A nanobody against a Streptomyces acyl carrier protein

A serine at the start of a helix, in an Asp-Ser-Leu motif, is the landmark of this site. The target is a Streptomyces acyl carrier protein, and in this family that serine carries the phosphopantetheine arm that holds a growing acyl chain. The binder is a nanobody, numbered sequentially along its chain. Nothing here is measured: the structures are models, and every effect on binding is a computed judgment of the interface.

Target sequence: MPHYRAKEDHREMQPMSDCYEALAYQLTHSFSIPRKKITPSATLDDVGLDSLGVVELFLSLQEIWGIPLDEGQVTPSLTIAQTATLIEKQLTAARGDTAP

Starting nanobody: QVQLVESGGGLVQAGGSLKVSCAASGRTSRIHATAWFRQAPGKEREFVSGIYDDGKIRYADSVKGRFTISRDNTKNTVSLQMDSLKPEDTAVYYCAALVYPDDSDDPGAMRLYWGQGTQVTVSS

A model of the two together, with the target as the first chain:
Amino acid sequence: MPHYRAKEDHREMQPMSDCYEALAYQLTHSFSIPRKKITPSATLDDVGLDSLGVVELFLSLQEIWGIPLDEGQVTPSLTIAQTATLIEKQLTAARGDTAP
Amino acid sequence: QVQLVESGGGLVQAGGSLKVSCAASGRTSRIHATAWFRQAPGKEREFVSGIYDDGKIRYADSVKGRFTISRDNTKNTVSLQMDSLKPEDTAVYYCAALVYPDDSDDPGAMRLYWGQGTQVTVSS
């Protein structure tokens, strides 16, 4: 039986809210951060990620979405909203604006 | 601003031990954290272990109890003692450092530096 019927619907990223919610999912499931701590204005260190935890997060995001690890600075002081914006910016750059 | 050089990689049989070392040069007084990551063929780079300037230590679950990270501040060296090695530990091991720039203590200004890596091969 293929995994097709249980596969999450990530075939299409919607605007900012989709990146934010995908990031929130990753934080809760991979880093065991309580969902109630995840707000747009909370920083990564507010929710419990230390500096190496932020590096782990960014490497994980590179695996999931193919974004470059070196874009921007590695920092716990980014808010969740800012991190989602960074992800969206990198996804747009990675797709290239010259695609048909 | 910081250069990292790994050494100590090599070939070892399963169950064996190996120690890899990361020597830092340049503006080493500004290092906030030093860590080991590894990348096996066809896989993404993954966290192995790290040590903060305050001495806090972290390990990935896959290496807890087998690997030990240590730091020698007089030599600006961070080492990873790897015991009970398994074939799945085969990878290029990279040293990474998070470093504050000279002109800011803002965590948002920290930069990530990588070494060139050292190969560890565990044969069965």

The serine is the target's Ser51. Acidic Asp50 lies in the loop just before it, and the helix continues through Leu52, Val55, Glu56 and Leu59. Another target loop runs from Gly72 to Ser77. Each mutant edits the nanobody and is compared with the incumbent, the best design so far.

Q: Met110, in CDR3, only grazes the target's Ser51. What does Met110Trp do?

A: The mutant is a much poorer predicted binder, and the starting design stays. The model cannot place it with confidence, so there are no new contacts to read. The large indole may not fit this version of the loop.

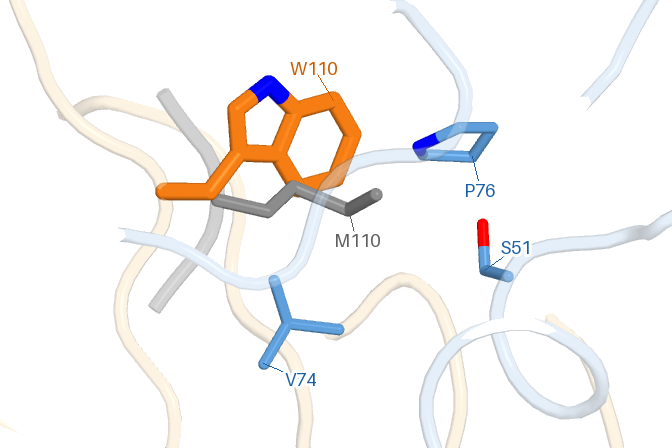
Met110Trp laid onto the earlier pose near Ser51, Val74 and Pro76, with the old side chain gray, the new one orange and target residues blue. In every panel, a dashed line is a polar contact in that particular model; the text counts only contacts that most of the models share.

Q: Next door, Arg111 has no lasting contact with the target. How does Arg111Glu fare?

A: It is predicted to bind much better and becomes the incumbent. Glu111 only brushes the target's Gly72, but its neighbors engage. Met110 packs against Pro76 and forms a backbone-to-backbone hydrogen bond with Val74, while Leu112 forms another with Gly72. Removing the arginine probably lets CDR3 settle along this target loop.

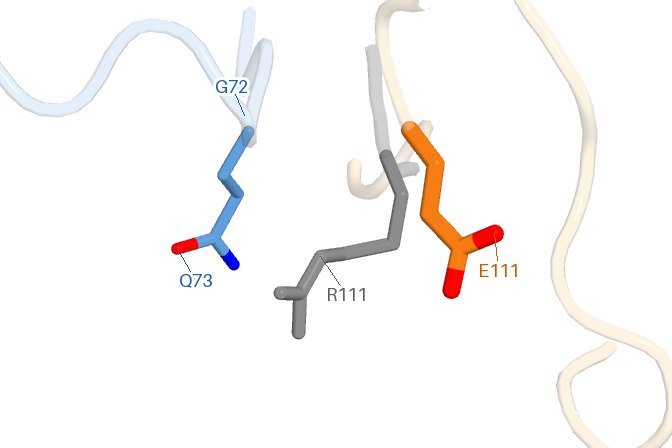
Arg111Glu beside the target's Gly72 and Gln73.

Q: Arg58, in CDR2, lies against the target's Asp50 and forms salt bridges with it and Glu56. What comes of Arg58Thr?

A: This is a far poorer predicted binder, and Arg58 stays. Thr58 makes no steady contact, and over in CDR3 Met110 loses its packing with Pro76. Threonine is probably too short to reach the acidic pair.

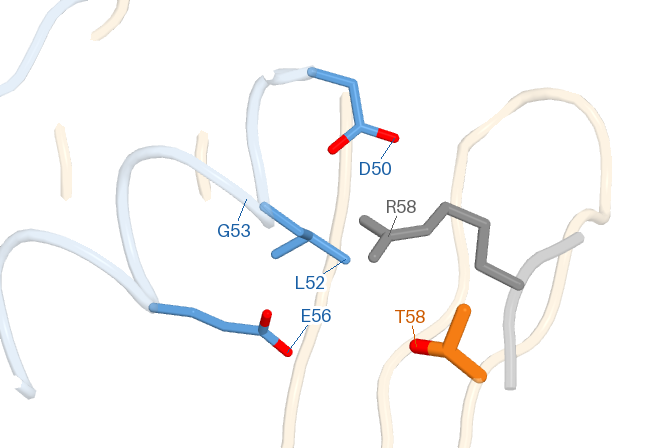
Arg58Thr with the target's Asp50, Leu52, Gly53 and Glu56.

Q: Met110 now rests on the target's Pro76, its backbone bonded to Val74. What about Met110Tyr?

A: The mutant is a better predicted binder and takes over as the incumbent, carrying Glu111 with it. Tyr110 keeps both contacts and also packs against Ser51. A flat ring of this size seems to suit the space between serine and proline, linking the target's helix and loop.

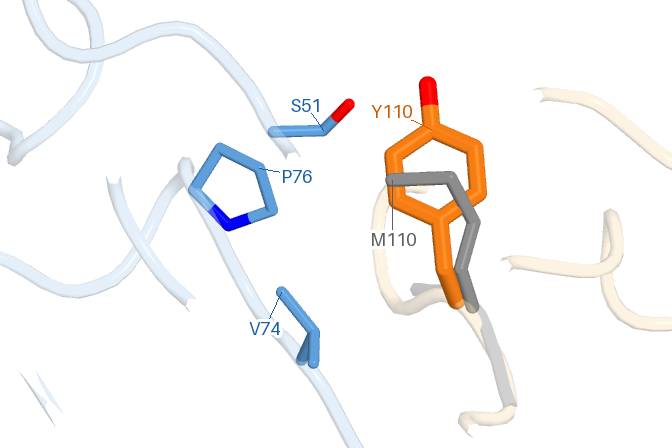
Met110Tyr with the target's Ser51, Val74 and Pro76.

Q: Leu112, in CDR3, sits against the target's Val55 and Val74 and shares a backbone hydrogen bond with Gly72. What follows from Leu112His?

A: It is predicted to bind far worse, so the leucine remains. The nanobody adopts a different pose, with His112 against Leu52 and hydrogen bonded to Glu56. A polar ring is likely a poor partner for the two valines, and the new contacts evidently do not make up for the old.

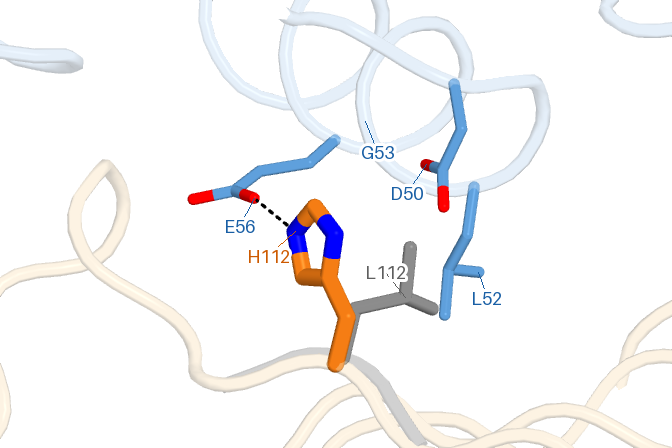
Leu112His near the target's Asp50, Leu52, Gly53 and Glu56, with the old binder laid onto the new pose.

Q: Tyr110 packs between the target's Ser51 and Pro76 and bonds to the Val74 backbone. How does Tyr110Lys compare?

A: Lysine makes a much poorer predicted binder and is dropped. The backbone bond survives, but both packing contacts disappear. A thin, charged chain apparently cannot cover the surface that the ring does.

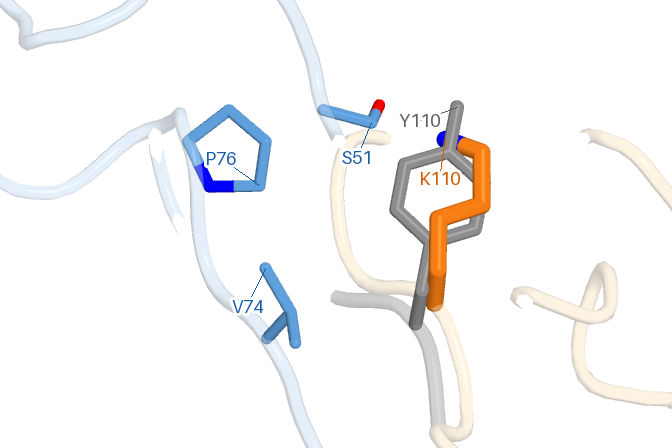
Tyr110Lys with the target's Ser51, Val74 and Pro76.

Q: With the same tyrosine spanning the target's Ser51 and Pro76, what does Tyr110Phe change?

A: Predicted binding is about the same, and the incumbent keeps Tyr110. Phe110 reproduces both packing contacts and the backbone bond to Val74. This suggests that the ring does the work and the hydroxyl adds little.

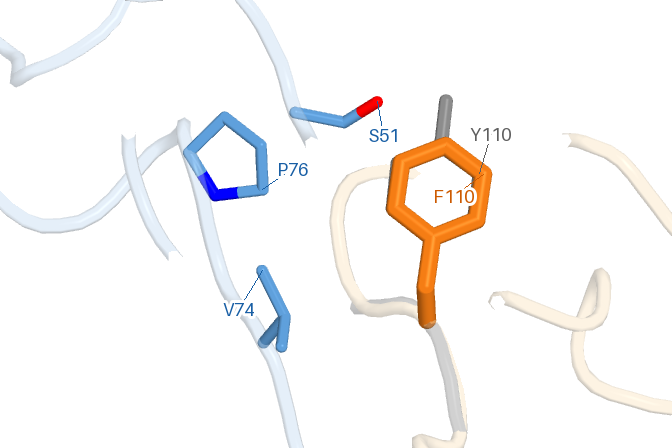
Tyr110Phe with the target's Ser51, Val74 and Pro76.

Q: His32, in CDR1, hydrogen bonds to the target's Ser51. What happens with His32Thr?

A: The mutant is predicted to bind worse, and His32 is retained. Thr32 has no persistent contact with the target. Threonine can form hydrogen bonds too, but its hydroxyl probably falls short of the serine.

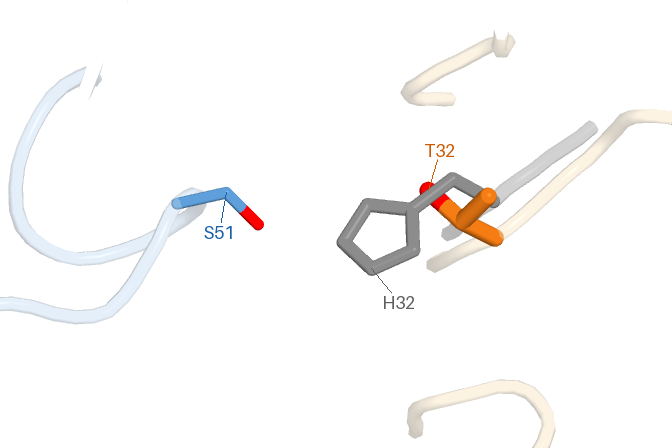
His32Thr beside the target's Ser51.

Q: Leu98, in CDR3, nestles among the target's Ser51, Leu52, Val55 and Val74. Where does Leu98Ile land?

A: It is about level with the incumbent as a predicted binder, so Leu98 stays. Ile98 keeps the helix contacts but loses Val74, and the nanobody's Phe47 no longer packs against Leu52. The patch seems to tolerate a change of shape if the side chain remains hydrophobic and similar in size.

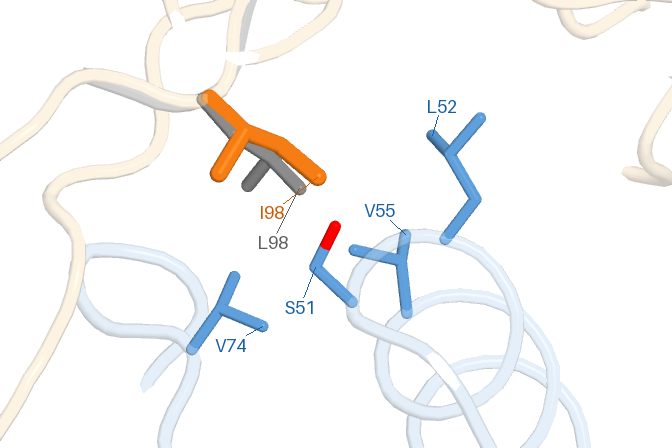
Leu98Ile with the target's Ser51, Leu52, Val55 and Val74.

Q: Lys56, in CDR2, forms a salt bridge with the target's Asp50. What is the effect of Lys56Arg?

A: The prediction hardly moves, and the edit is not kept. Arg56 only skims Asp50, despite carrying the same charge. This particular salt bridge may count for little, perhaps because the nanobody's Tyr52 and Arg58 also engage that aspartate.

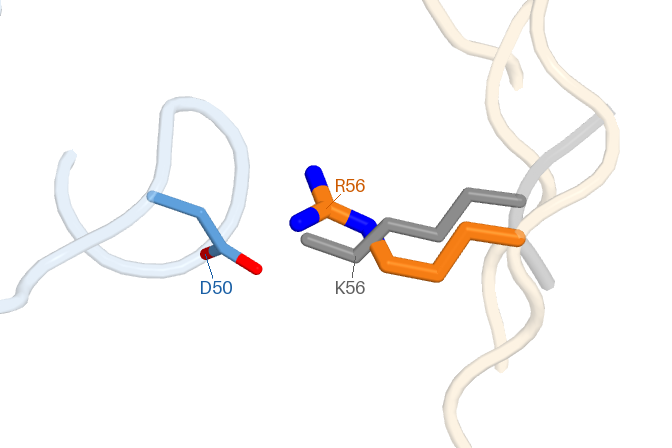
Lys56Arg beside the target's Asp50.

Q: The nanobody's Gly50, in CDR2, is just within touching distance of the target's Leu52. What does Gly50Asp bring?

A: It is a far poorer predicted binder, with no reliable pose, and the glycine stays. Having no side chain, glycine may leave the room that Leu52 needs. An aspartate would take some of that room and put a charge against a hydrophobic group.

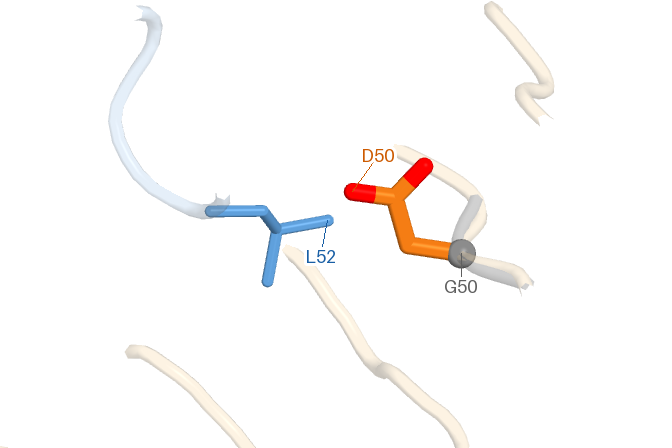
Gly50Asp laid onto the earlier pose beside the target's Leu52.

Q: Back at Leu98, surrounded by the target's Ser51, Leu52, Val55 and Val74, how does Leu98Lys do?

A: The mutant is predicted to bind much worse and is discarded. The model finds no convincing way to dock it. The likely cost is burying a positive charge in a largely hydrophobic patch, which isoleucine does not have to pay.

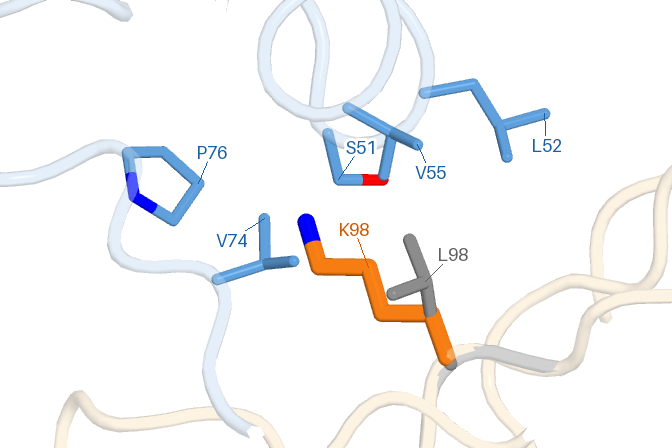
Leu98Lys laid onto the earlier pose with the target's Ser51, Leu52, Val55, Val74 and Pro76.

Q: Arg58 pairs with both Asp50 and Glu56 on the target. What does Arg58His make of that position?

A: Histidine gives a much poorer predicted binder, leaving the incumbent in place. His58 hydrogen bonds to Asp50, but both salt bridges are gone. Its short, stiff side chain may fit awkwardly where the flexible arginine lies.

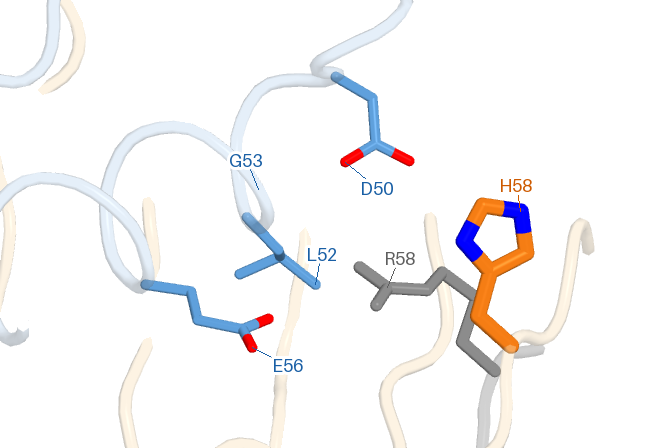
Arg58His with the target's Asp50, Leu52, Gly53 and Glu56.

Q: Pro107, in CDR3, has no regular partner on the target. What results from Pro107Ile?

A: It is predicted to bind about as well, and the proline is kept. Ile107 makes only glancing contact with the target's Ser77. The position appears too peripheral for a larger hydrophobic group to find much to pack against.

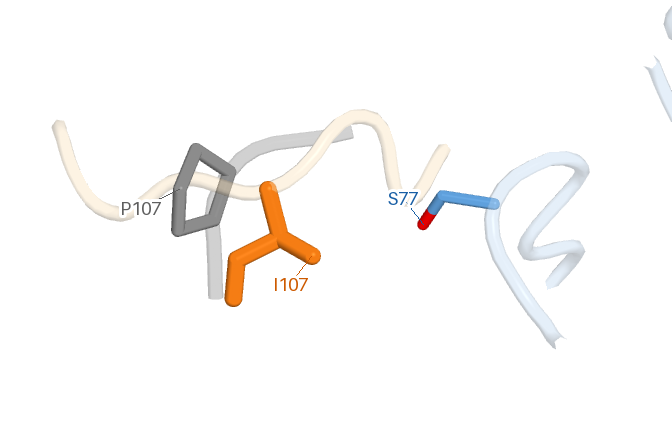
Pro107Ile near the target's Ser77.

Q: Starting again from Arg58 and its salt bridges to the target's Asp50 and Glu56, how does Arg58Gln fare?

A: Predicted binding is essentially unchanged, and Arg58 stays. Gln58 trades the salt bridges for a hydrogen bond to Asp50, so positive charge is not required here. Histidine makes that bond too and does far worse, a gap the contacts do not explain. A long, flexible, polar side chain may be what matters.

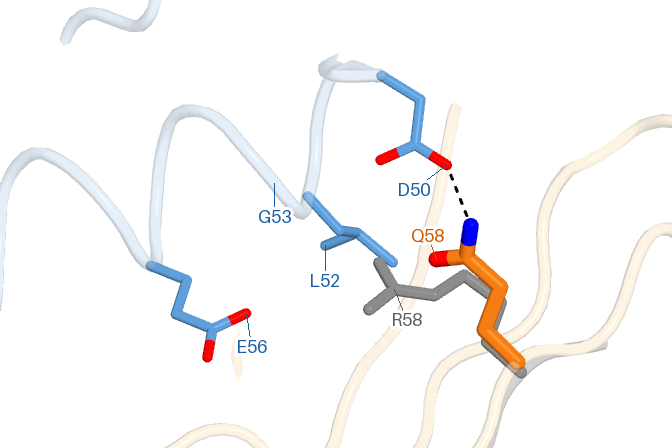
Arg58Gln with the target's Asp50, Leu52, Gly53 and Glu56.

Q: Glu111 lightly touches the target's Gly72. What does Glu111Leu do?

A: The mutant is neither a better nor a poorer predicted binder, so Glu111 remains. Leu111 brushes Gly72 just as lightly. Since acidic and hydrophobic residues serve equally, the earlier gain probably comes from losing arginine rather than from adding a negative charge.

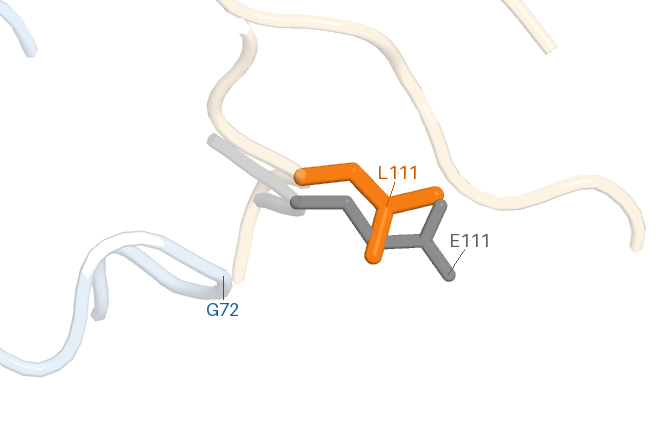
Glu111Leu beside the target's Gly72.

Q: Tyr110 lies against the target's Ser51 and Pro76, with a backbone bond to Val74. What about Tyr110Arg?

A: It is predicted to bind far worse, and the tyrosine stays. Like lysine, Arg110 keeps only the backbone bond. Even with a flat tip, a charged side chain seems unable to stand in for the aromatic ring.

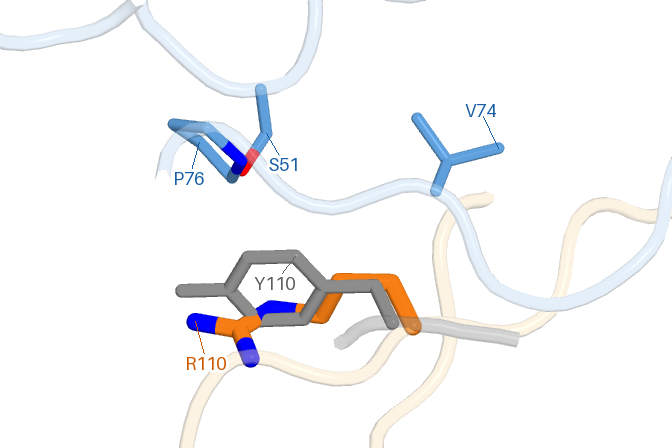
Tyr110Arg with the target's Ser51, Val74 and Pro76.

Q: The nanobody's Gly50 has only a faint contact with the target's Leu52. How does Gly50Tyr turn out?

A: This is a much poorer predicted binder and is set aside. No dependable pose emerges. With a neutral ring faring as badly as aspartate, lack of space is the simplest inference.

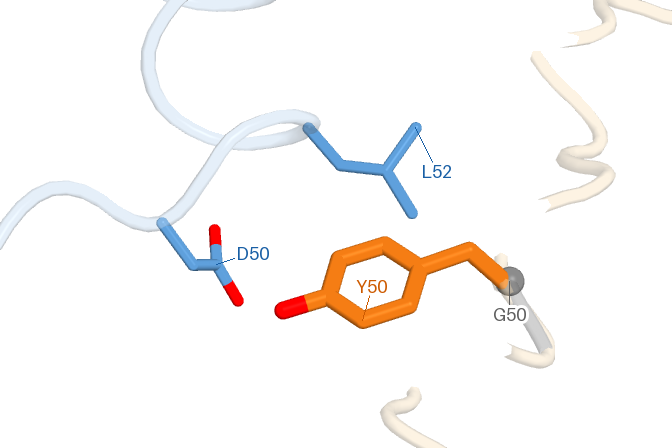
Gly50Tyr laid onto the earlier pose near the target's Asp50 and Leu52.

The best design overall is Met110Tyr/Arg111Glu. It is predicted to bind far better than the starting nanobody, and its interface is modelled with confidence.

Final nanobody: QVQLVESGGGLVQAGGSLKVSCAASGRTSRIHATAWFRQAPGKEREFVSGIYDDGKIRYADSVKGRFTISRDNTKNTVSLQMDSLKPEDTAVYYCAALVYPDDSDDPGAYELYWGQGTQVTVSS

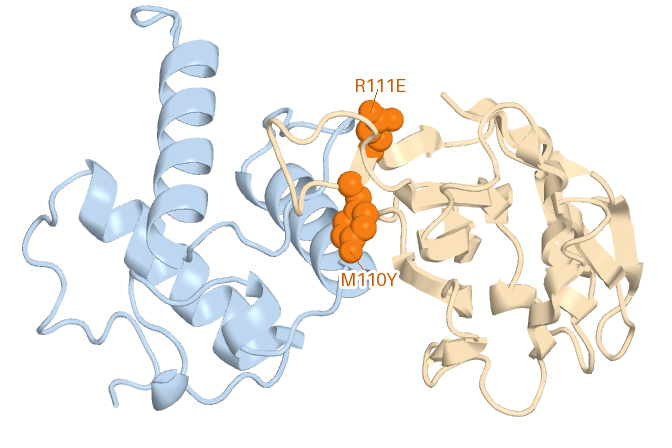
The final complex, with the target pale blue, the nanobody pale orange and the side chains of Met110Tyr/Arg111Glu as orange spheres.

The predictions favor a hydrophobic cover for the target's Leu52, Val55, Leu59 and Val74. The nanobody supplies it with leucine or isoleucine at 98 and leucine at 112, supported by the unedited Ala33, Ala35, Phe37, Phe47 and Trp114. They also favor CDR3 lying along the target's loop, backbone bonded to Gly72 and Val74, with tyrosine or phenylalanine at 110 spanning Ser51 and Pro76.

At the polar edge, the models prefer the nanobody's His32 for the target's Ser51, and arginine or glutamine at 58 for Asp50, which the nanobody's Tyr52 also holds. Nanobody positions 56 and 107 tolerate the edits tried, and 111 takes glutamate or leucine.

What the predictions advise against in the nanobody is arginine at 111, positive charge at 98 or 110, histidine at 112, threonine at 32, and threonine or histidine at 58. Tryptophan at 110 also fares badly, though it is tried only alongside Arg111. The nanobody's Gly50 is best left alone, probably to keep room for the target's Leu52.